The starting design is a 65-residue minibinder built from strands and loops, and modelling finds no settled way for it to sit on its target, the UV-endonuclease UvdE from an unclassified Candidatus Frackibacter. Every structure and binding outcome here is computed, and none is measured.

Target sequence: MQKRLVLENDDTSYSIGAVLEICQELEIPMVLDVHHHNCYNQGEDLGDYLEDIFATWSDRTPKIHFSSPRSKKHPKRHADYINPDAFQKFLDLASNYEFDVMIEAKMKDKALFKLREELGI

Starting design: MRIRFTASDGLLVEVHFPDDSTIVFFDKPDGRLVVTLTDPDGETEVHEFPAPKNGKDRRLRAHLQ

Modelled complex:
Amino acid sequence: MQKRLVLENDDTSYSIGAVLEICQELEIPMVLDVHHHNCYNQGEDLGDYLEDIFATWSDRTPKIHFSSPRSKKHPKRHADYINPDAFQKFLDLASNYEFDVMIEAKMKDKALFKLREELGI
Amino acid sequence: MRIRFTASDGLLVEVHFPDDSTIVFFDKPDGRLVVTLTDPDGETEVHEFPAPKNGKDRRLRAHLQ
Repeated sequence: MQKRLVLENDDTSYSIGAVLEICQELEIPMVLDVHHHNCYNQGEDLGDYLEDIFATWSDRTPKIHFSSPRSKKHPKRHADYINPDAFQKFLDLASNYEFDVMIEAKMKDKALFKLREELGI
Repeated sequence: MRIRFTASDGLLVEVHFPDDSTIVFFDKPDGRLVVTLTDPDGETEVHEFPAPKNGKDRRLRAHLQ
């Protein structure tokens, strides 16, 4: 029954390395939040962690969260839309994996449709 | 599934599963995270994790998927 419980890295104190340690020990899936990692990390290189993060999902399709910073003044807040270059860069980094993405943008479904149009996906 | 909060010196999150197993996350005042797993027969495992380096605004994010 623990399969439905997941943990996610935050933007302040629990970096991807810290959450991965907990998830691996407890055998709980880890949700990667790329925006939180960009806001706060302890020097972890995301490319070095993706395999282990996705492996916490066992046979389930991994889920990640992706957002863009609202502004330089409020970088932890979500923008109205997703930066397409940043999203493509992440897709390239994660190209060998299958996963679901939760787009977190203020414009919600409009942001998703705009992103898909911009990238041709 | 049920989530309960117990008043204490730390923040405590309790998750109950349909098979009567539980996971309890206890965010202690000294910053350590203590996680207690209890199986349906009442047997427990206790896991302890060190305080995060930046202990300001400690927010361990948990979801149901």

Each mutant is compared with the parent, meaning the best design so far.

## Mutant 1: F49M

Q: The claim is that F49M binds better than the parent. Agree or disagree?

A: Disagree; it is predicted to be about equal, and the parent stays. With either phenylalanine or methionine at this fifth-strand position, the binder has no reliable placement, so there are no contacts to compare.

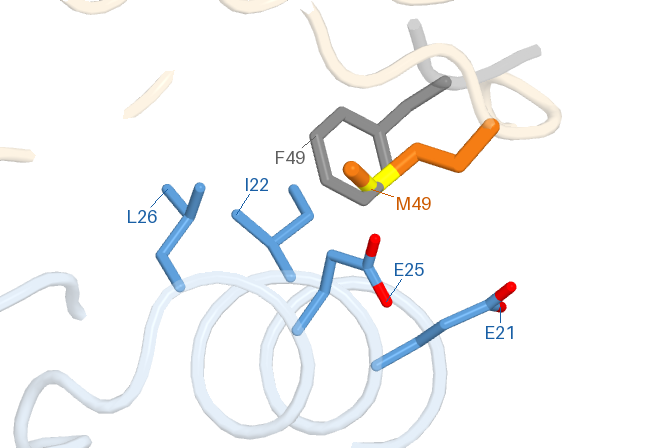
F49M is shown with the old side chain gray, the new one orange, and target Glu21, Ile22, Glu25 and Leu26 blue. Each close-up shows one of several predicted models, with close polar atoms joined by dashes; some don't hold up in repeat predictions, and the text doesn't count them.

## Mutant 2: L64T

Q: Would L64T hurt the binder's grip?

A: No, it is predicted to improve it, and this becomes the parent. The binder now has a defined placement, with Thr64 in its sixth strand grazing target Arg4 and Val6. Such light contact explains little, but threonine favors extended backbones and may steady the strand.

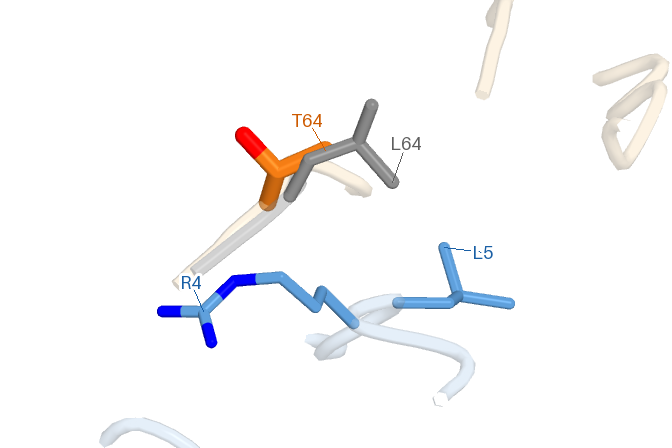
L64T is shown with target Arg4 and Leu5.

## Mutant 3: F17I/D19E/V35A

Q: Before I order F17I/D19E/V35A, does it hurt binding?

A: Yes, predicted binding suffers badly. In the parent, second-strand Phe17 rests against target Lys3 and Leu5, fourth-strand Val35 meets target Leu26, and loop residue Asp19 has no steady partner. The mutant loses its placement, plausibly because two hydrophobic contact residues shrink together.

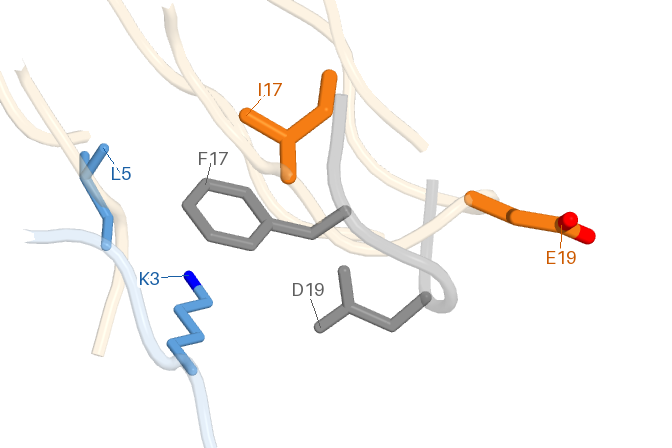
F17I and D19E are overlaid on the parent's pose beside target Lys3 and Leu5.

## Mutant 4: I23V

Q: Is I23V a tighter or looser binder than the parent?

A: Looser, by prediction. Ile23, in the binder's third strand, only brushes target Leu5 and Ile28, yet with valine the docking becomes uncertain. The missing carbon may support the interface or the binder's own fold.

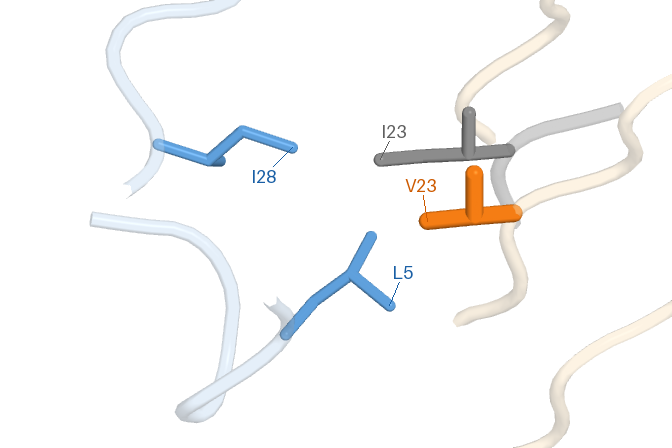
I23V appears with target Leu5 and Ile28.

## Mutant 5: L60I

Q: Someone claims L60I improves on the parent. Agree or disagree?

A: Disagree; it is predicted to bind worse. Both leucine and isoleucine in this binder loop lie against target Tyr14, so the contacts do not explain the loss.

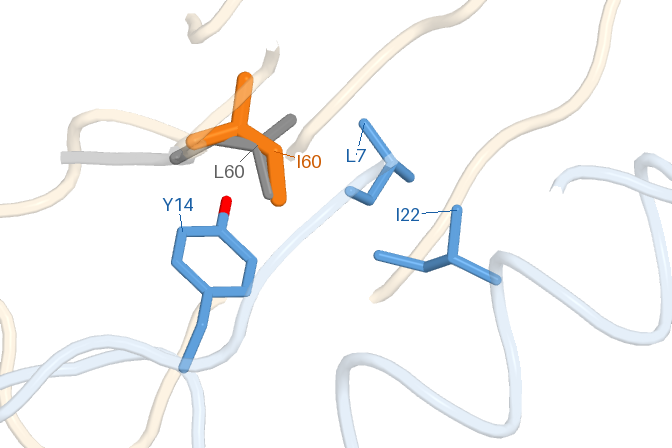
L60I is drawn with target Leu7, Tyr14 and Ile22.

## Mutant 6: M1E/F17H/F49L

Q: Would M1E/F17H/F49L weaken the binder's hold?

A: Yes, greatly, according to the prediction. The parent's Met1 contacts target Arg4 and Leu5, its Phe17 meets target Lys3 and Leu5, and its Phe49 covers target helix residues Glu21, Ile22, Glu25 and Leu26. The mutant has no dependable docking. Added polarity near target Leu5 and reduced cover over the helix could both contribute.

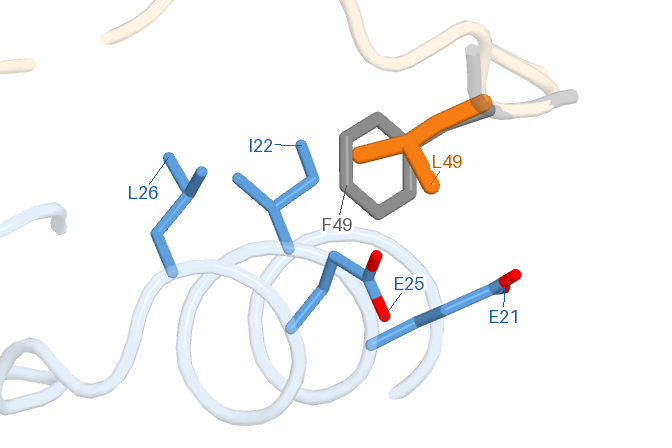
F49L appears with target Glu21, Ile22, Glu25 and Leu26.

## Mutant 7: P52N/L60I/H63F

Q: Before P52N/L60I/H63F goes on the order sheet, does it hurt binding?

A: No, it is predicted to help, and all three substitutions carry forward. In the sixth strand, Phe63 keeps histidine's backbone hydrogen bond to target Val6 and its packing against Val6 and Val31. It trades a hydrogen bond to target Glu8 for packing against Glu8 and His65.

In the binder's loop, Asn52 meets target Ser13 more fully than proline does, and Ile60 reaches target Leu7 as well as Tyr14. Binder Asp57 and Arg58 gain hydrogen bonds involving the backbone with target Ser13 and Tyr14, respectively. No substitution earns sole credit, and since L60I alone fares worse, its effect may depend on its neighbours.

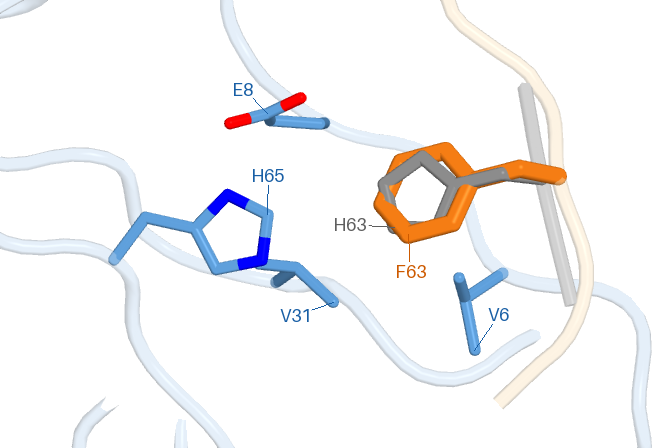
H63F is shown with target Val6, Glu8, Val31 and His65.

## Mutant 8: D9S/I23V/H47F

Q: Does D9S/I23V/H47F bind more tightly or more loosely than the parent?

A: Far more loosely, the modelling says. The parent's fifth-strand His47 hydrogen-bonds to target Glu25 and lies against Glu25 and Leu26. Its Ile23 skims target Leu5 and Ile28, while its loop residue Asp9 has no lasting contact. The mutant cannot be placed reliably. I23V is a suspect, being unfavorable alone, but the others may contribute.

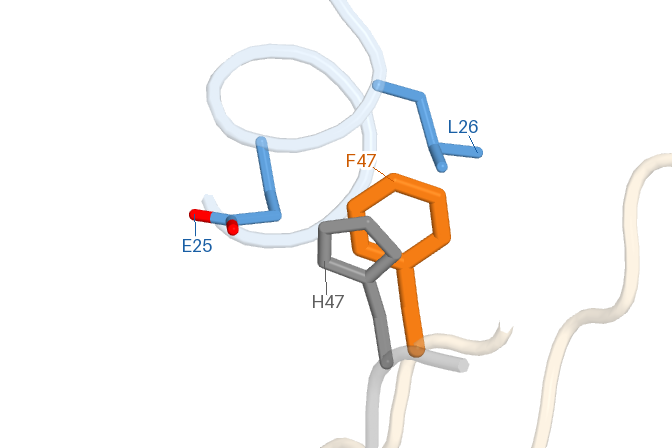
H47F is drawn beside target Glu25 and Leu26.

## Mutant 9: F5R/H47F/N54S

Q: Suppose I claim F5R/H47F/N54S beats the parent. Do you agree?

A: Agreed; it is predicted to bind better and becomes the parent. Phe47 still lies against target Glu25 and Leu26, suggesting that histidine's hydrogen bond is dispensable. In the binder's loop, Ser54 gives up asparagine's hydrogen bond to the target Thr12 backbone and only grazes Thr12 and Ser13. First-strand position 5 has no steady target partner either way. These contacts leave the gain unexplained.

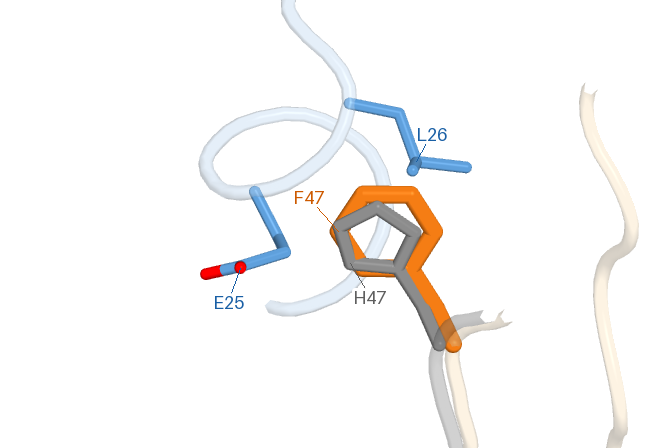
H47F appears with target Glu25 and Leu26.

## Mutant 10: N52Q/F63L/Q65D

Q: Would N52Q/F63L/Q65D hurt the grip?

A: No, predicted binding holds steady, and the parent stays. Gln52 exchanges a hydrogen bond to the target Ser13 backbone for contact with Tyr14. Leu63 keeps the backbone bond to target Val6 but packs only against Glu8. Terminal Asp65 keeps its backbone pairing with target Arg4, loses a hydrogen bond to target Lys63 and forms a salt bridge with target Arg60. Gains and losses may cancel.

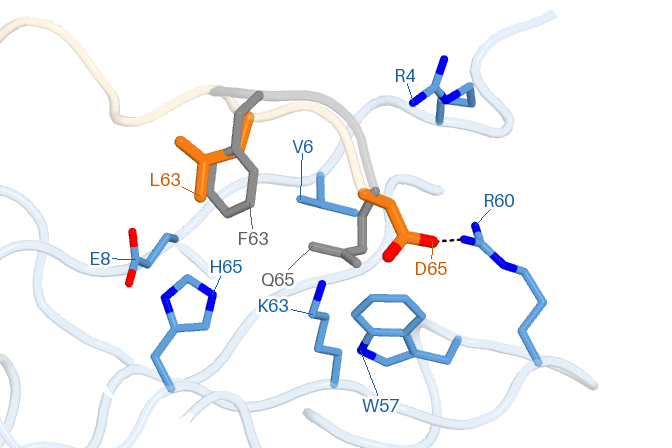
Q65D and F63L are shown with target Arg4, Val6, Glu8, Trp57, Arg60, Lys63 and His65.

## Mutant 11: I23V

Q: Before I order I23V on this parent, does it hurt binding?

A: Yes, predicted binding suffers. Val23 sits more firmly against target Leu5 but leaves Ile28. Binder Met1 also loses target Leu5, and binder Phe63 loses target His65, hinting that the shorter side chain shifts the wider interface.

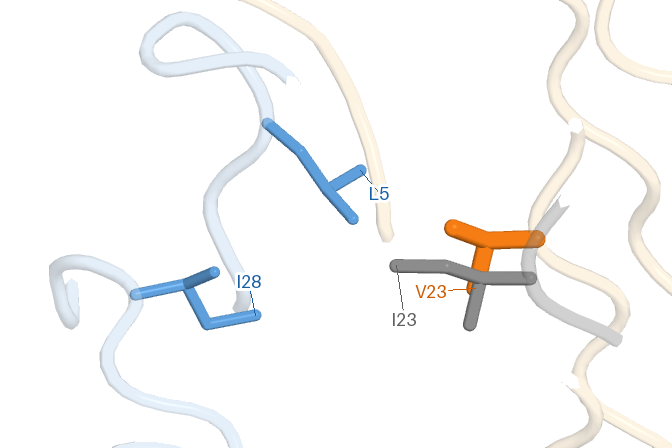
I23V is shown beside target Leu5 and Ile28.

## Mutant 12: D57P

Q: Relative to the parent, is D57P tighter or looser?

A: Tighter, by prediction, and it becomes the parent. Neither side chain at this loop position steadily touches the target. However, binder Ala51 and Asn52 gain contact with target Tyr14, and binder Arg58 with target Asp10. Proline restricts the backbone and may hold the loop in a shape that presents these neighbours well.

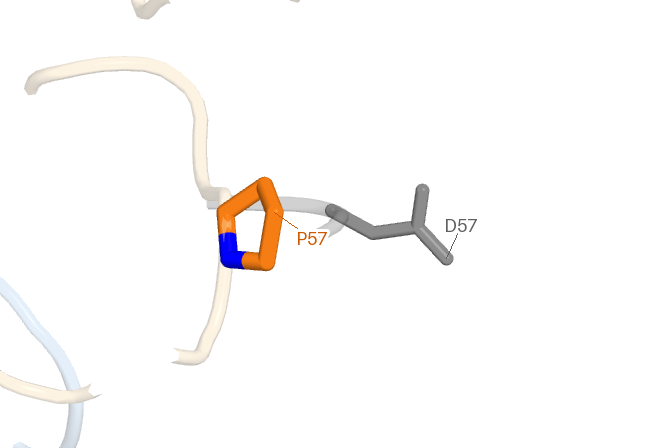
D57P is shown with the old binder overlaid on the new pose and no target residue near enough to draw.

## Mutant 13: I23V/V24E/L37V

Q: The claim is that I23V/V24E/L37V binds better. Agree or disagree?

A: Disagree; it is predicted to bind far worse. Val23 settles against target Leu5 but leaves Gln2, fourth-strand Val37 brushes target Leu26 as leucine does, and position 24 still lacks a steady target partner. Binder Phe25 gains target Leu26, but binder Ala51, Ser54 and Arg58 lose interactions with target Tyr14, Ser13 and Asp10, respectively. The charge of Glu24 may disturb the third strand, compounding I23V.

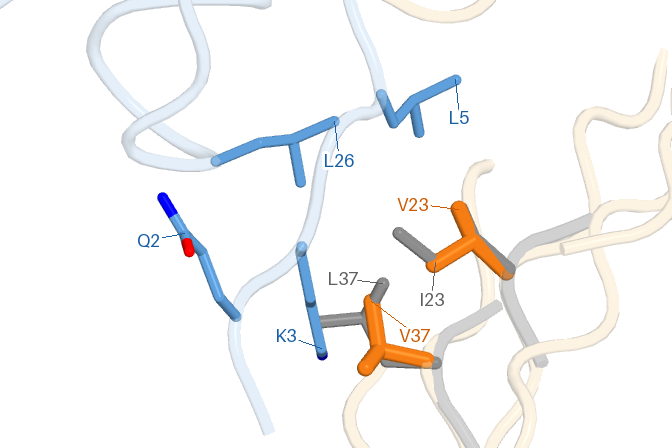
I23V and L37V appear with target Gln2, Lys3, Leu5 and Leu26.

## Mutant 14: F17L/R58A/I60M

Q: Would F17L/R58A/I60M loosen the binder's hold?

A: Yes, predicted binding weakens sharply. Binder Arg58 forms a salt bridge with target Asp10 and a hydrogen bond with Thr12, whereas alanine merely contacts target Tyr14. Leu17 keeps target Gln2 but loses target Met1 and Leu5. Met60 retains target Leu7 and Tyr14, while binder Ala51 and Asn52 leave that tyrosine. Losing both a charged anchor and an aromatic contact probably matters.

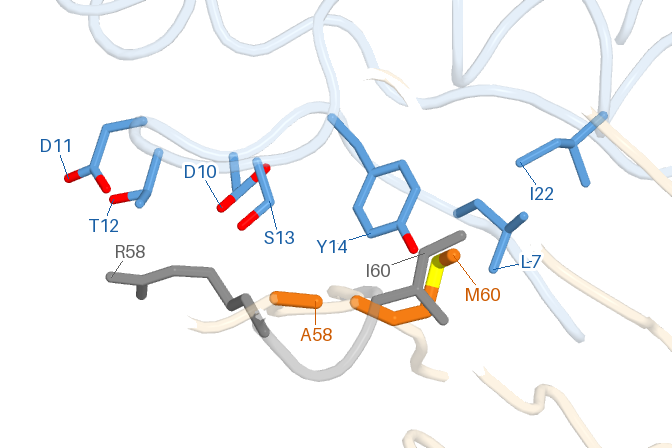
R58A and I60M are drawn with target residues including Leu7, Asp10, Thr12, Ser13 and Tyr14.

## Mutant 15: I23V

Q: Before I order I23V with Pro57 in place, does it hurt binding?

A: Yes, binding is expected to suffer. Val23 keeps a light touch on target Leu5 but loses Gln2, and binder Arg58 loses its packing against target Asp10 and its hydrogen bond to Thr12. The effect again seems to spread beyond the substituted site.

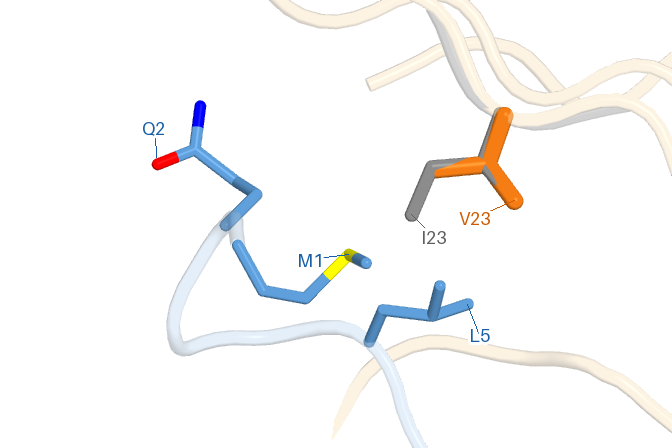
I23V appears with target Met1, Gln2 and Leu5.

## Mutant 16: I23S/L33K/F63M

Q: Is I23S/L33K/F63M tighter or looser than the parent?

A: Much looser, by prediction. The parent's Ile23 grazes target Gln2 and Leu5, its fourth-strand Leu33 nestles against target Tyr14 and Ile22, and its Phe63 covers target Val6, Glu8, Val31 and His65. The mutant finds no settled position. Serine and lysine likely suit these hydrophobic sites poorly, though their effects cannot be separated from the loss of the ring.

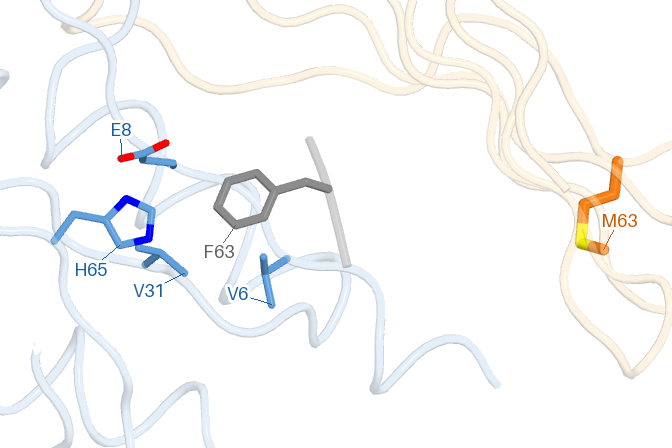
F63M is overlaid on the parent's pose beside target Val6, Glu8, Val31 and His65.

## The resulting design

The best design is mutant 12, which carries F5R/H47F/P52N/N54S/D57P/L60I/H63F/L64T. It has a confidently modelled interface and is predicted to bind far better than the start.

Final sequence: MRIRRTASDGLLVEVHFPDDSTIVFFDKPDGRLVVTLTDPDGETEVFEFPANKSGKPRRIRAFTQ

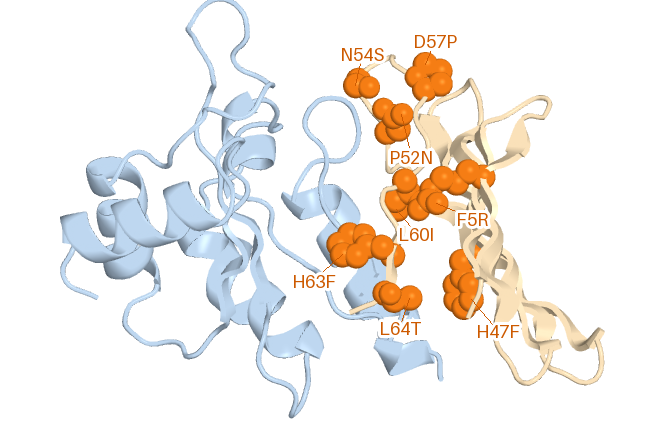
The whole complex is shown with the target pale blue, the binder pale orange and the substituted side chains as orange spheres.

## What this target wants

The predictions favor a binder that pairs backbone to backbone with the target's N-terminal stretch: binder Arg61, Phe63 and Gln65 bond to target Glu8, Val6 and Arg4. Threonine is preferred over leucine at binder position 64, and a ring at 63 reaches target Val31 and His65.

They also favor a broad hydrophobic face. Binder Met1, Val15, Phe17 and Phe25 gather around target Leu5, while binder Leu33, Val35, Phe47 and Phe49 cover the target helix around Ile22 and Leu26.

Polar contacts complete the modelled interface. Binder Arg58 and Arg61 form salt bridges with target Asp10 and Glu8, and binder Ser54 and Asp27 hydrogen-bond to target Ser13 and Tyr14. Binder Pro57 appears to organize the loop, which also sets Ile60 against target Leu7 and Tyr14.

The predictions argue against shortening binder Ile23, however light its contacts look, since valine alone loses on three different parents. They also disfavor combinations that shrink the hydrophobic face, add charge to it or remove Arg58, although the individual costs there are not isolated.